Antibody variants against an ABM domain-containing protein

Target, an ABM domain-containing protein from Alphaproteobacteria: MTLILAGTIRIAPERLADLRPHLRAQVENTRAEPGCLDYALTEDPLDPGLIRVYEHFESEAALEHHRATPHMAAWRAACAELGVHGRDLQSFDISAYRKI

Starting antibody Fv, with heavy (HC) and light (LC) chains each numbered sequentially: VH: QVQLVQSGAELKKPGSSVKVSCKASGYFPSYFVINWVKQAPGQGLEWIGRIDSGLGSTHYNQDFKDKATLTVDKSTNTAYMELSSLRSEDTAVYYCARELRQSLVDWGQGTLVTVSS VL: DIQMTQSPSTLSASVGDRVTITCKASENRNFRTSWYQQKPGKAPKLLIYGHSNLHTGVPSRFSGSGSGTDFTLTISSLQPDDFATYYCGQGTNNGWTFGQGTKVEVK

Predicted complex (target, then binder):
């Protein structure tokens, strides 16, 4: 059973340029994790400062590994420094899927 | 443009050890995962293990856990594989490969290790 | 443990042929299945990741497809450069496994 975490985070639009290098680093490093199936932090095209979060991990153990990485610690620190807020994520247990 | 450059071919005697290096050239992300793969003459690909550059966490194929030791030097972006107690069946080309999105996106050129008496 | 069963082991083909290679995984890993090309004396190179995504720089005559546990690599019109050995592979938290390989050779 795989896990999808999906939702949003926010930053003040005027701080968004400072966040972008951290978005790229977090996505790049997380996609290298063996337990990561996909990972995205995507700017919403209509709502400046809204970041759409999509995380797909093969297991709970993979998610626990992700949370303990040095790049996750660096991401948390950058979020605190830049005032990232409004975290609104849900976790979904995926037992099956099909391509449409 | 990432390239993985491996150390040169090795001719070894049974019972000795060898350490193969795998160095990234060009841009390389701060967190990376290197897998090692064995290909014996005329054979397919056999996974040995992997190591990450974060905490140096390793995961080994059970068949290789007493044979291979993986390390990484983050300061030089170089991964290493040491093979111990070499035997004739260890004769193979050994590859390093970088993992991204559960695929092996960059491969080193291979290192031939020959074990003969 | 994931097992990858690849077929055929050897395939004879002519330039211009449509070539199909299949790989069966013991678990559904659509996002984890990838395809590699290897020529003699050279390292493997990635062709397809996530079962169907073409890696940068790979010619569009290569395509991947798959559903559930069954995956296919297709070469729409075989070129002289495509005579090689092909491997499917799957990476998980527990490590990597590869199919046995398919040698595509001149008919």
């Amino acid at each position: 059973m795989t896990l999808i975490l999906a939702g949003t985070i926010r930053i003040a639009p005027e701080r968004l340029a400072d966040l972008r290098p951290h978005l790229r680093a977090q996505v790049e490093n997380t996609r290298a994790e063996p337990g990561c199936l996909d990972y995205a932090l995507t700017e919403d095209p209509l709502d400046p400062g809204l970041i759409r979060v999509y995380e797909h991990f093969e297991s709970e153990a993979a998610l626990e590994h992700h949370r303990a990485t040095p790049h996750m610690a660096a991401w948390r620190a950058a979020c605190a420094e830049l005032g990232v807020h409004g975290r609104d994520l849900q976790s979904f247990d995926i037992s099956a899927y099909r391509k449409i | 443009q990432v390239q993985l450059v491996q150390s040169g071919a090795e001719l070894k005697k049974p019972g000795s050890s060898v350490k193969v290096s795998c160095k990234a050239s060009g841009y390389f992300p701060s967190y990376f995962v290197i897998n090692w793969v064995k290909q014996a003459p005329g054979q397919g690909l056999e996974w040995i293990g992997r190591i990450d550059s974060g905490l140096g966490s390793t995961h080994y194929n059970q068949d290789f856990k007493d044979k291979a030791t993986l390390t990484v030097d983050k300061s030089t972006n170089t991964a290493y594989m040491e093979l111990s107690s070499l035997r004739s069946e260890d004769t193979a080309v050994y590859y390093c490969a970088r993992e991204l999105r559960q695929s092996l996106v960059d491969w080193g050129q291979g290192t031939l290790v020959t074990v003969s008496s | 443990d994931i097992q990858m069963t690849q077929s055929p082991s050897t395939l004879s083909a002519s330039v211009g042929d449509r070539v199909t290679i299949t790989c069966k995984a013991s678990e559904n890993r659509n996002f984890r299945t990838s395809w590699y090309q290897q020529k003699p004396g050279k390292a493997p190179k990635l062709l397809i990741y996530g079962h169907s995504n073409l890696h940068t720089g790979v010619p569009s005559r290569f395509s991947g497809s798959g559903s559930g546990t069954d995956f296919t690599l297709t070469i729409s019109s075989l070129q002289p450069d495509d005579f090689a050995t092909y491997y499917c592979g799957q990476g998980t938290n527990n490590g990597w496994t590869f199919g046995q390989g398919t040698k595509v050779e001149v008919k």

All structures and outcomes below were computed, with effects judged at the modelled interface, and none was measured.

1. The first variant carried LC R32->E/T92->M. LC R32 lay against target L37 and formed a salt bridge with E58, while LC T92 only grazed P34 and E58. Predicted binding weakened sharply relative to the starting design, which remained the running best. No reliable complex emerged. Placing an acid opposite target E58 plausibly turned attraction into repulsion, although neither swap was tested alone.

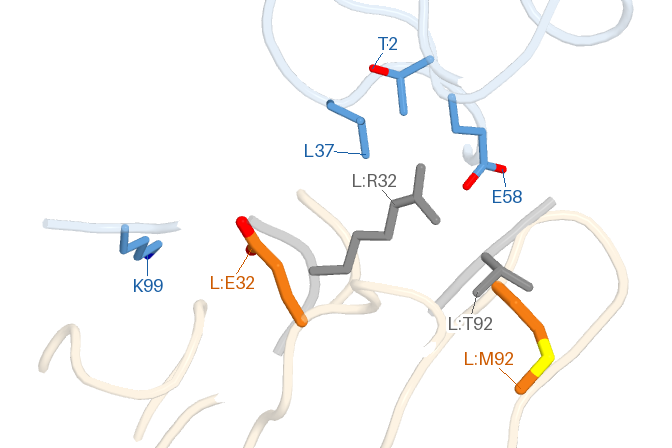
LC R32->E/T92->M beside target L37 and E58, with old side chains in gray, new ones in orange and target residues in blue. The close-ups each come from a single predicted structure, whose polar contacts are dashed; some don't hold up in repeat predictions, and the text doesn't count them.

2. Next, HC Y27->D/Y31->L/G54->R was combined with LC N93->G. HC Y27 hydrogen-bonded to target E28, and HC Y31 rested on N29, A32, E33 and H71, with a backbone hydrogen bond to N29. HC G54 brushed P70, and LC N93 made a backbone hydrogen bond to E58. The variant was predicted to associate far less readily than the running best. Its placement was uncertain, and the loss could not be assigned to any one swap.

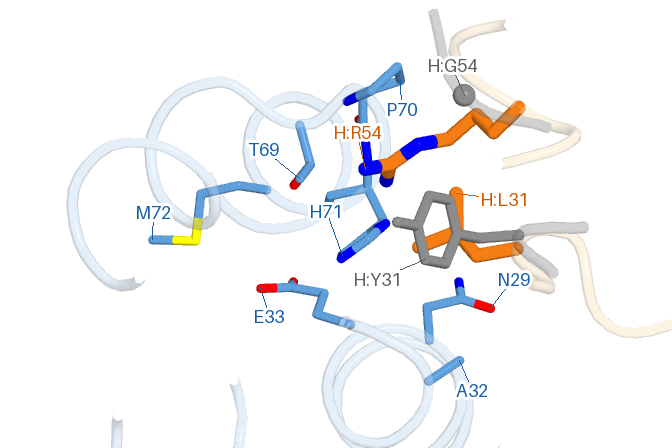
HC Y31->L/G54->R overlaid on the earlier design's pose, near target N29, A32, P70 and H71.

3. HC Y31->L was then tried alone, replacing the ring that spanned target N29, A32, E33 and H71. The swap was expected to lower affinity greatly. Again the model found no dependable pose. Leucine is hydrophobic but shorter than tyrosine and not flat, so this patch probably needed the broad aromatic surface. This swap alone could have accounted for the previous result.

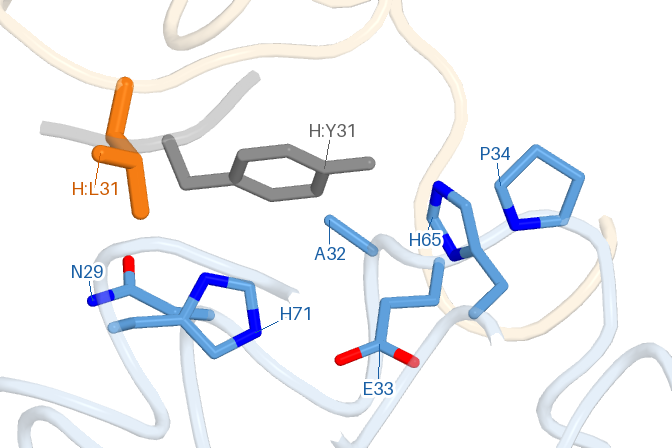
HC Y31->L overlaid on the earlier design's pose, near target N29, A32, E33 and H71.

4. HC E99->L replaced an acid that sat against target P34. Predicted binding improved, and this variant became the running best. The leucine kept the P34 contact, while LC F31 gained contact with target E58 and HC Q102 lost its hydrogen bond to that residue. A nonpolar side chain likely suited the proline ring better than a carboxylate, which is costly to strip of water.

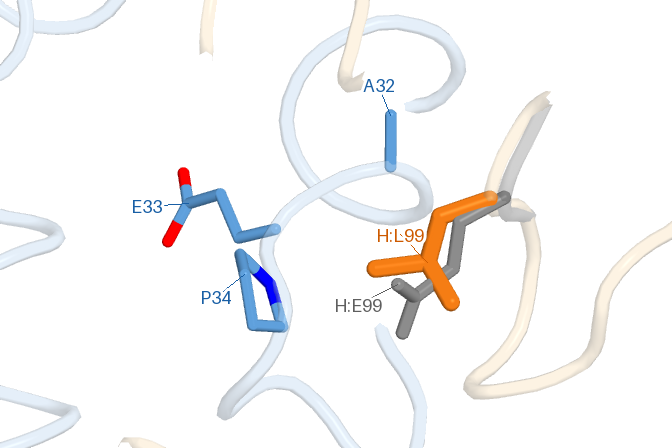
HC E99->L beside target A32, E33 and P34.

5. HC Y31->I/R101->N altered the tyrosine lying across target N29 and H71, together with an arginine whose backbone hydrogen-bonded to that of target R31, despite their like charges. The pair was modelled as associating far less readily than the running best. No trustworthy pose was obtained, so removing the charge clash evidently did not rescue it. Isoleucine may have shared leucine's shortcoming at HC 31, though the second swap confounded that reading.

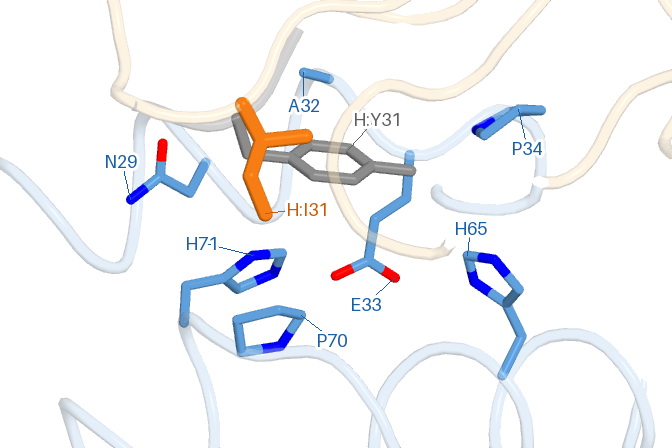
HC Y31->I near target N29, A32, E33 and H71.

6. HC Y31->T/R101->K was joined by LC R29->A/T92->P. The HC residues held the contacts just described, LC R29 had no lasting contact, and LC T92 skimmed target P34. The combination was expected to reduce affinity severely. The antibody could not be placed with confidence. Lysine preserved the charge at HC 101, but the tyrosine ring was again missing, and a proline may also have strained the LC loop.

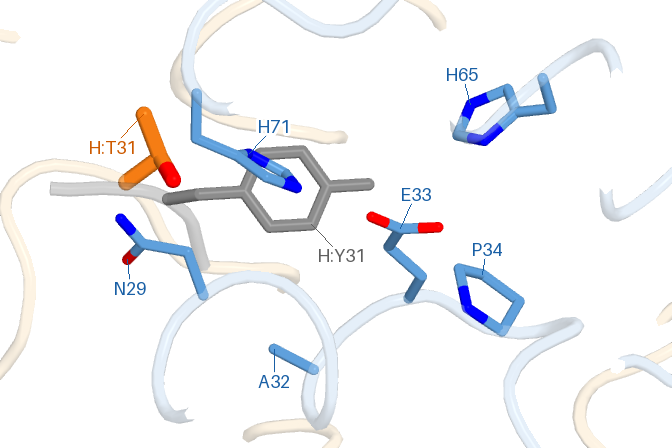
HC Y31->T overlaid on the earlier design's pose, near target N29, A32, E33 and H71.

7. HC D52->E lengthened an acid that only just reached target H65. Predicted binding was essentially unchanged, and the swap was not kept. The glutamate hydrogen-bonded to H65 and leaned on P34. The extra methylene apparently supplied reach, but the new contacts brought no clear benefit.

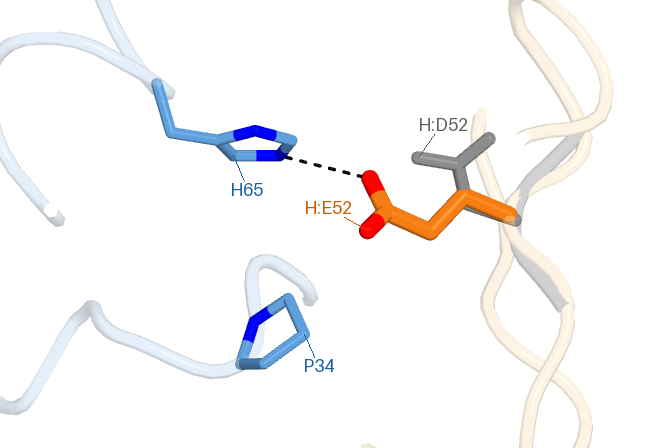
HC D52->E beside target P34 and H65.

8. This variant combined HC S30->D/L99->Y/L100->Q with LC N30->Y. HC S30 hydrogen-bonded to target N29, HC L99 met P34, HC L100 covered R31 and A32, and LC N30 touched T2. The antibody was predicted to associate much less readily than the running best. It had no well-defined pose. An aspartate near target E28 or the loss of the leucines could have been responsible, but these were not separated.

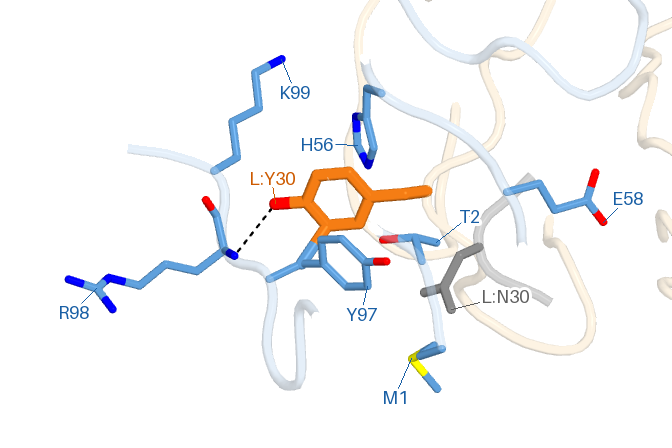
LC N30->Y near target T2, H56, E58 and Y97.

9. HC L55->I/L100->I exchanged two leucines for their isomer. HC L55 had slight contact with target A68 and P70, and HC L100 lay on R31 and A32. The pair was expected to raise affinity and became the running best. Curiously, HC I55 made no persistent contact and HC I100 scarcely met R31. HC R101, however, now lay on target L37 and D38 and formed a salt bridge with D38, while LC contacts with T2, E58 and K99 were lost. Branching close to the backbone may have reshaped HC CDR3 in the arginine's favor.

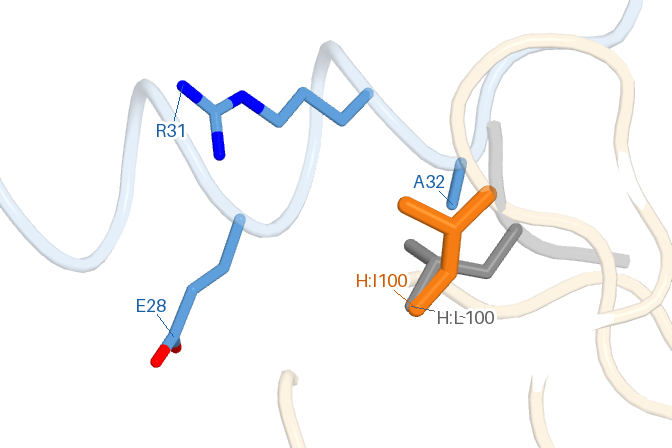
HC L100->I beside target E28, R31 and A32.

10. LC F31->H changed a ring that now rested on target H56, I94 and Y97. Computed binding stayed about level with the running best, which was retained. The histidine gave up those contacts and only brushed E58. The phenylalanine's packing therefore seemed to contribute little.

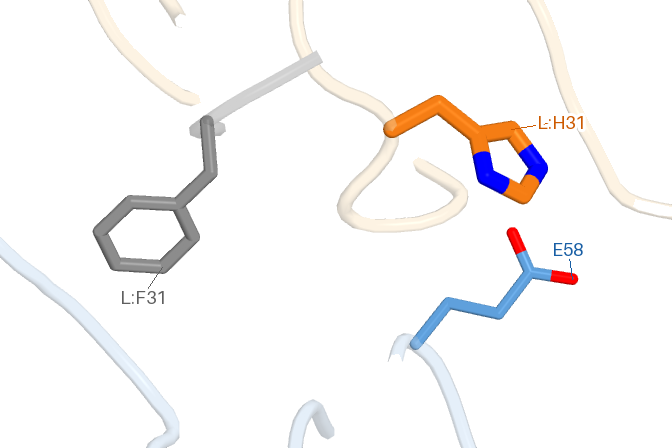
LC F31->H near target E58, with the old binder overlaid on the new pose.

11. HC P29->L/Q102->W was paired with LC F31->V/N93->W. HC P29 touched target E28, and HC Q102 lay on L37 while hydrogen-bonding to E58 and the P34 backbone. LC F31 sat on H56, I94 and Y97, and the LC N93 backbone bonded to E58. Association was predicted to be far poorer than for the running best. No convincing complex was found. The tryptophans may have crowded the region around target P34, and one displaced the glutamine's polar group, but no single cause was established.

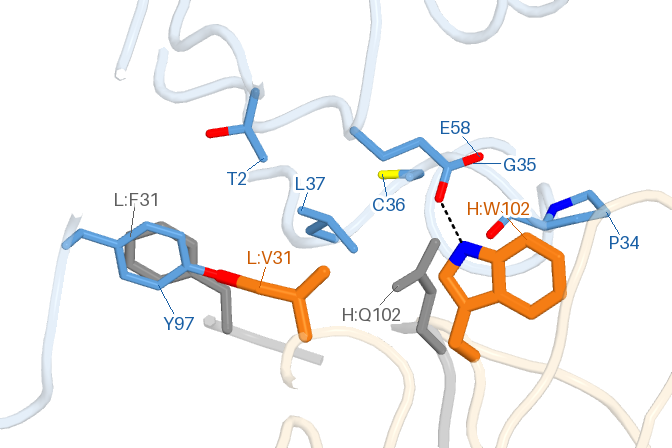
HC Q102->W and LC F31->V near target P34, L37, E58 and Y97.

12. LC N93->I replaced a residue that held target E58 through a backbone hydrogen bond. The swap was expected to leave affinity intact and was not carried forward. The bond survived, as a backbone interaction can, and the isoleucine added packing against E58, A62 and H65. The site thus appeared to accept a hydrophobic side chain.

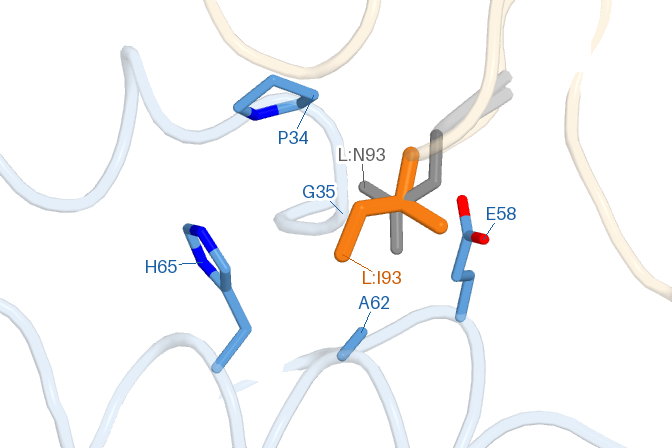
LC N93->I beside target E58, A62 and H65.

13. HC S30->T/R101->Y came with LC N30->T/S52->D. HC S30 hydrogen-bonded to target N29, and HC R101 lay along R31, L37 and D38. LC N30 and S52 both grazed Y97, and the serine also grazed K99. Predicted binding weakened relative to the running best. HC T30 kept the bonds to N29, LC T30 settled on Y97, and LC D52 bonded to Y97 and formed a salt bridge with K99. HC Y101 hydrogen-bonded to R31 but lost the L37 contact and the D38 salt bridge. That loss may have outweighed the gains, though it was not isolated.

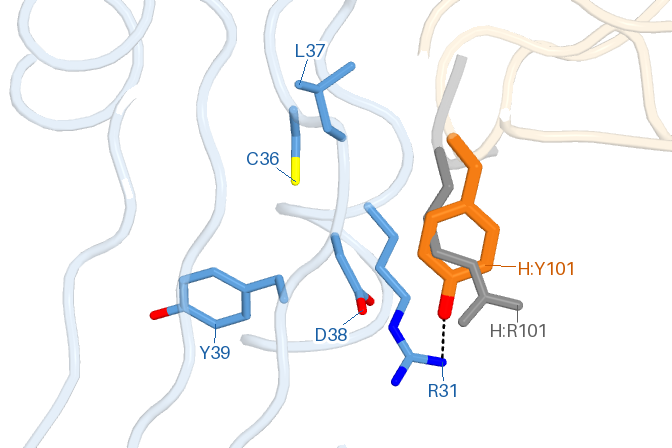
HC R101->Y near target R31, L37 and D38.

14. HC I100->L restored the original residue in place of an isoleucine that hardly touched target R31. The variant was modelled as associating far less readily than the running best. The leucine packed on R31 and LC R32 gained a hydrogen bond to Y97, but HC R101 lost its packing on L37 and D38. This single swap showed that the isoleucine mattered in this background, probably by positioning its neighbor.

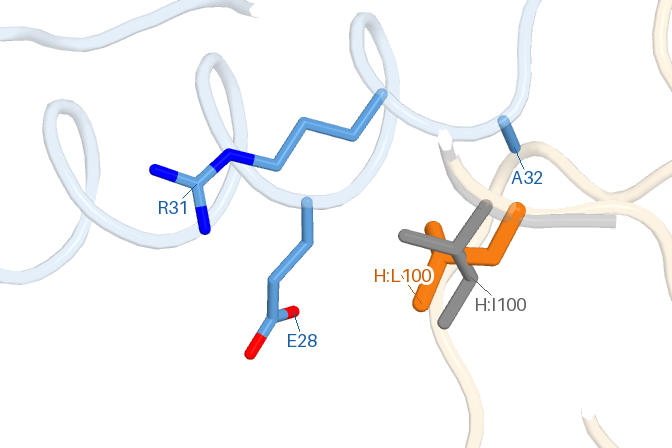
HC I100->L beside target E28, R31 and A32.

15. HC V33->T/D52->E was combined with LC F31->H/N93->F. HC V33 lay on target P34, HC D52 had no stable contact, LC F31 rested on H56, I94 and Y97, and the LC N93 backbone bonded to E58. The set was expected to raise affinity and became the running best. HC T33 hydrogen-bonded to the A32 backbone, HC E52 reached P34 and bonded to H65, and LC H31 just touched Y97. LC F93 kept the E58 bond and spread over P34, G35, A61, A62 and H65. HC Y31 left A32 and, along with HC I55, met P70. Since HC D52->E and LC F31->H had each been neutral alone, the threonine or the new phenylalanine was a likelier source of the gain, though the swaps may have cooperated.

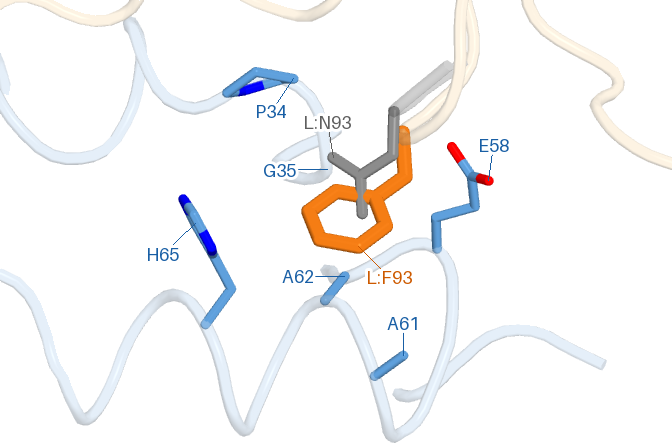
LC N93->F among target P34, G35, E58, A61, A62 and H65.

That variant was the best overall, with a confidently modelled interface and far better predicted binding than the start. It carried HC V33->T/D52->E/L55->I/E99->L/L100->I and LC F31->H/N93->F.

Final sequence: VH: QVQLVQSGAELKKPGSSVKVSCKASGYFPSYFTINWVKQAPGQGLEWIGRIESGIGSTHYNQDFKDKATLTVDKSTNTAYMELSSLRSEDTAVYYCARLIRQSLVDWGQGTLVTVSS VL: DIQMTQSPSTLSASVGDRVTITCKASENRNHRTSWYQQKPGKAPKLLIYGHSNLHTGVPSRFSGSGSGTDFTLTISSLQPDDFATYYCGQGTFNGWTFGQGTKVEVK

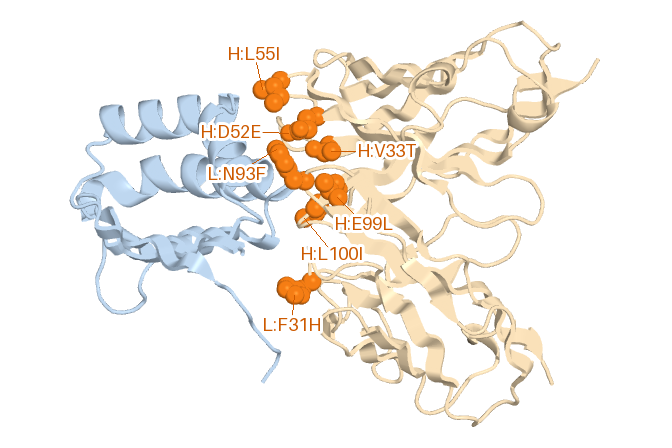
The final complex, with the target in pale blue, the binder in pale orange and side chains that differ from the start as orange spheres.

Overall, the predictions favored a binder that gripped the target from E28 to D38 and reached across to E58, H65 and H71. Single swaps supported tyrosine at HC 31 against target N29 and H71, nonpolar leucine at HC 99 against P34, and isoleucine at HC 100 beside the arginine that paired with D38. Less direct evidence favored keeping that HC R101, hydrogen-bonding side chains at HC 30, 33 and 102, and phenylalanine at LC 93 between target P34 and H65.

The predictions argued against losing the ring at HC 31 or restoring leucine at HC 100 and, more tentatively, against an acid at LC 32 or tryptophans near target P34. Added contacts alone did not ensure stronger predicted binding.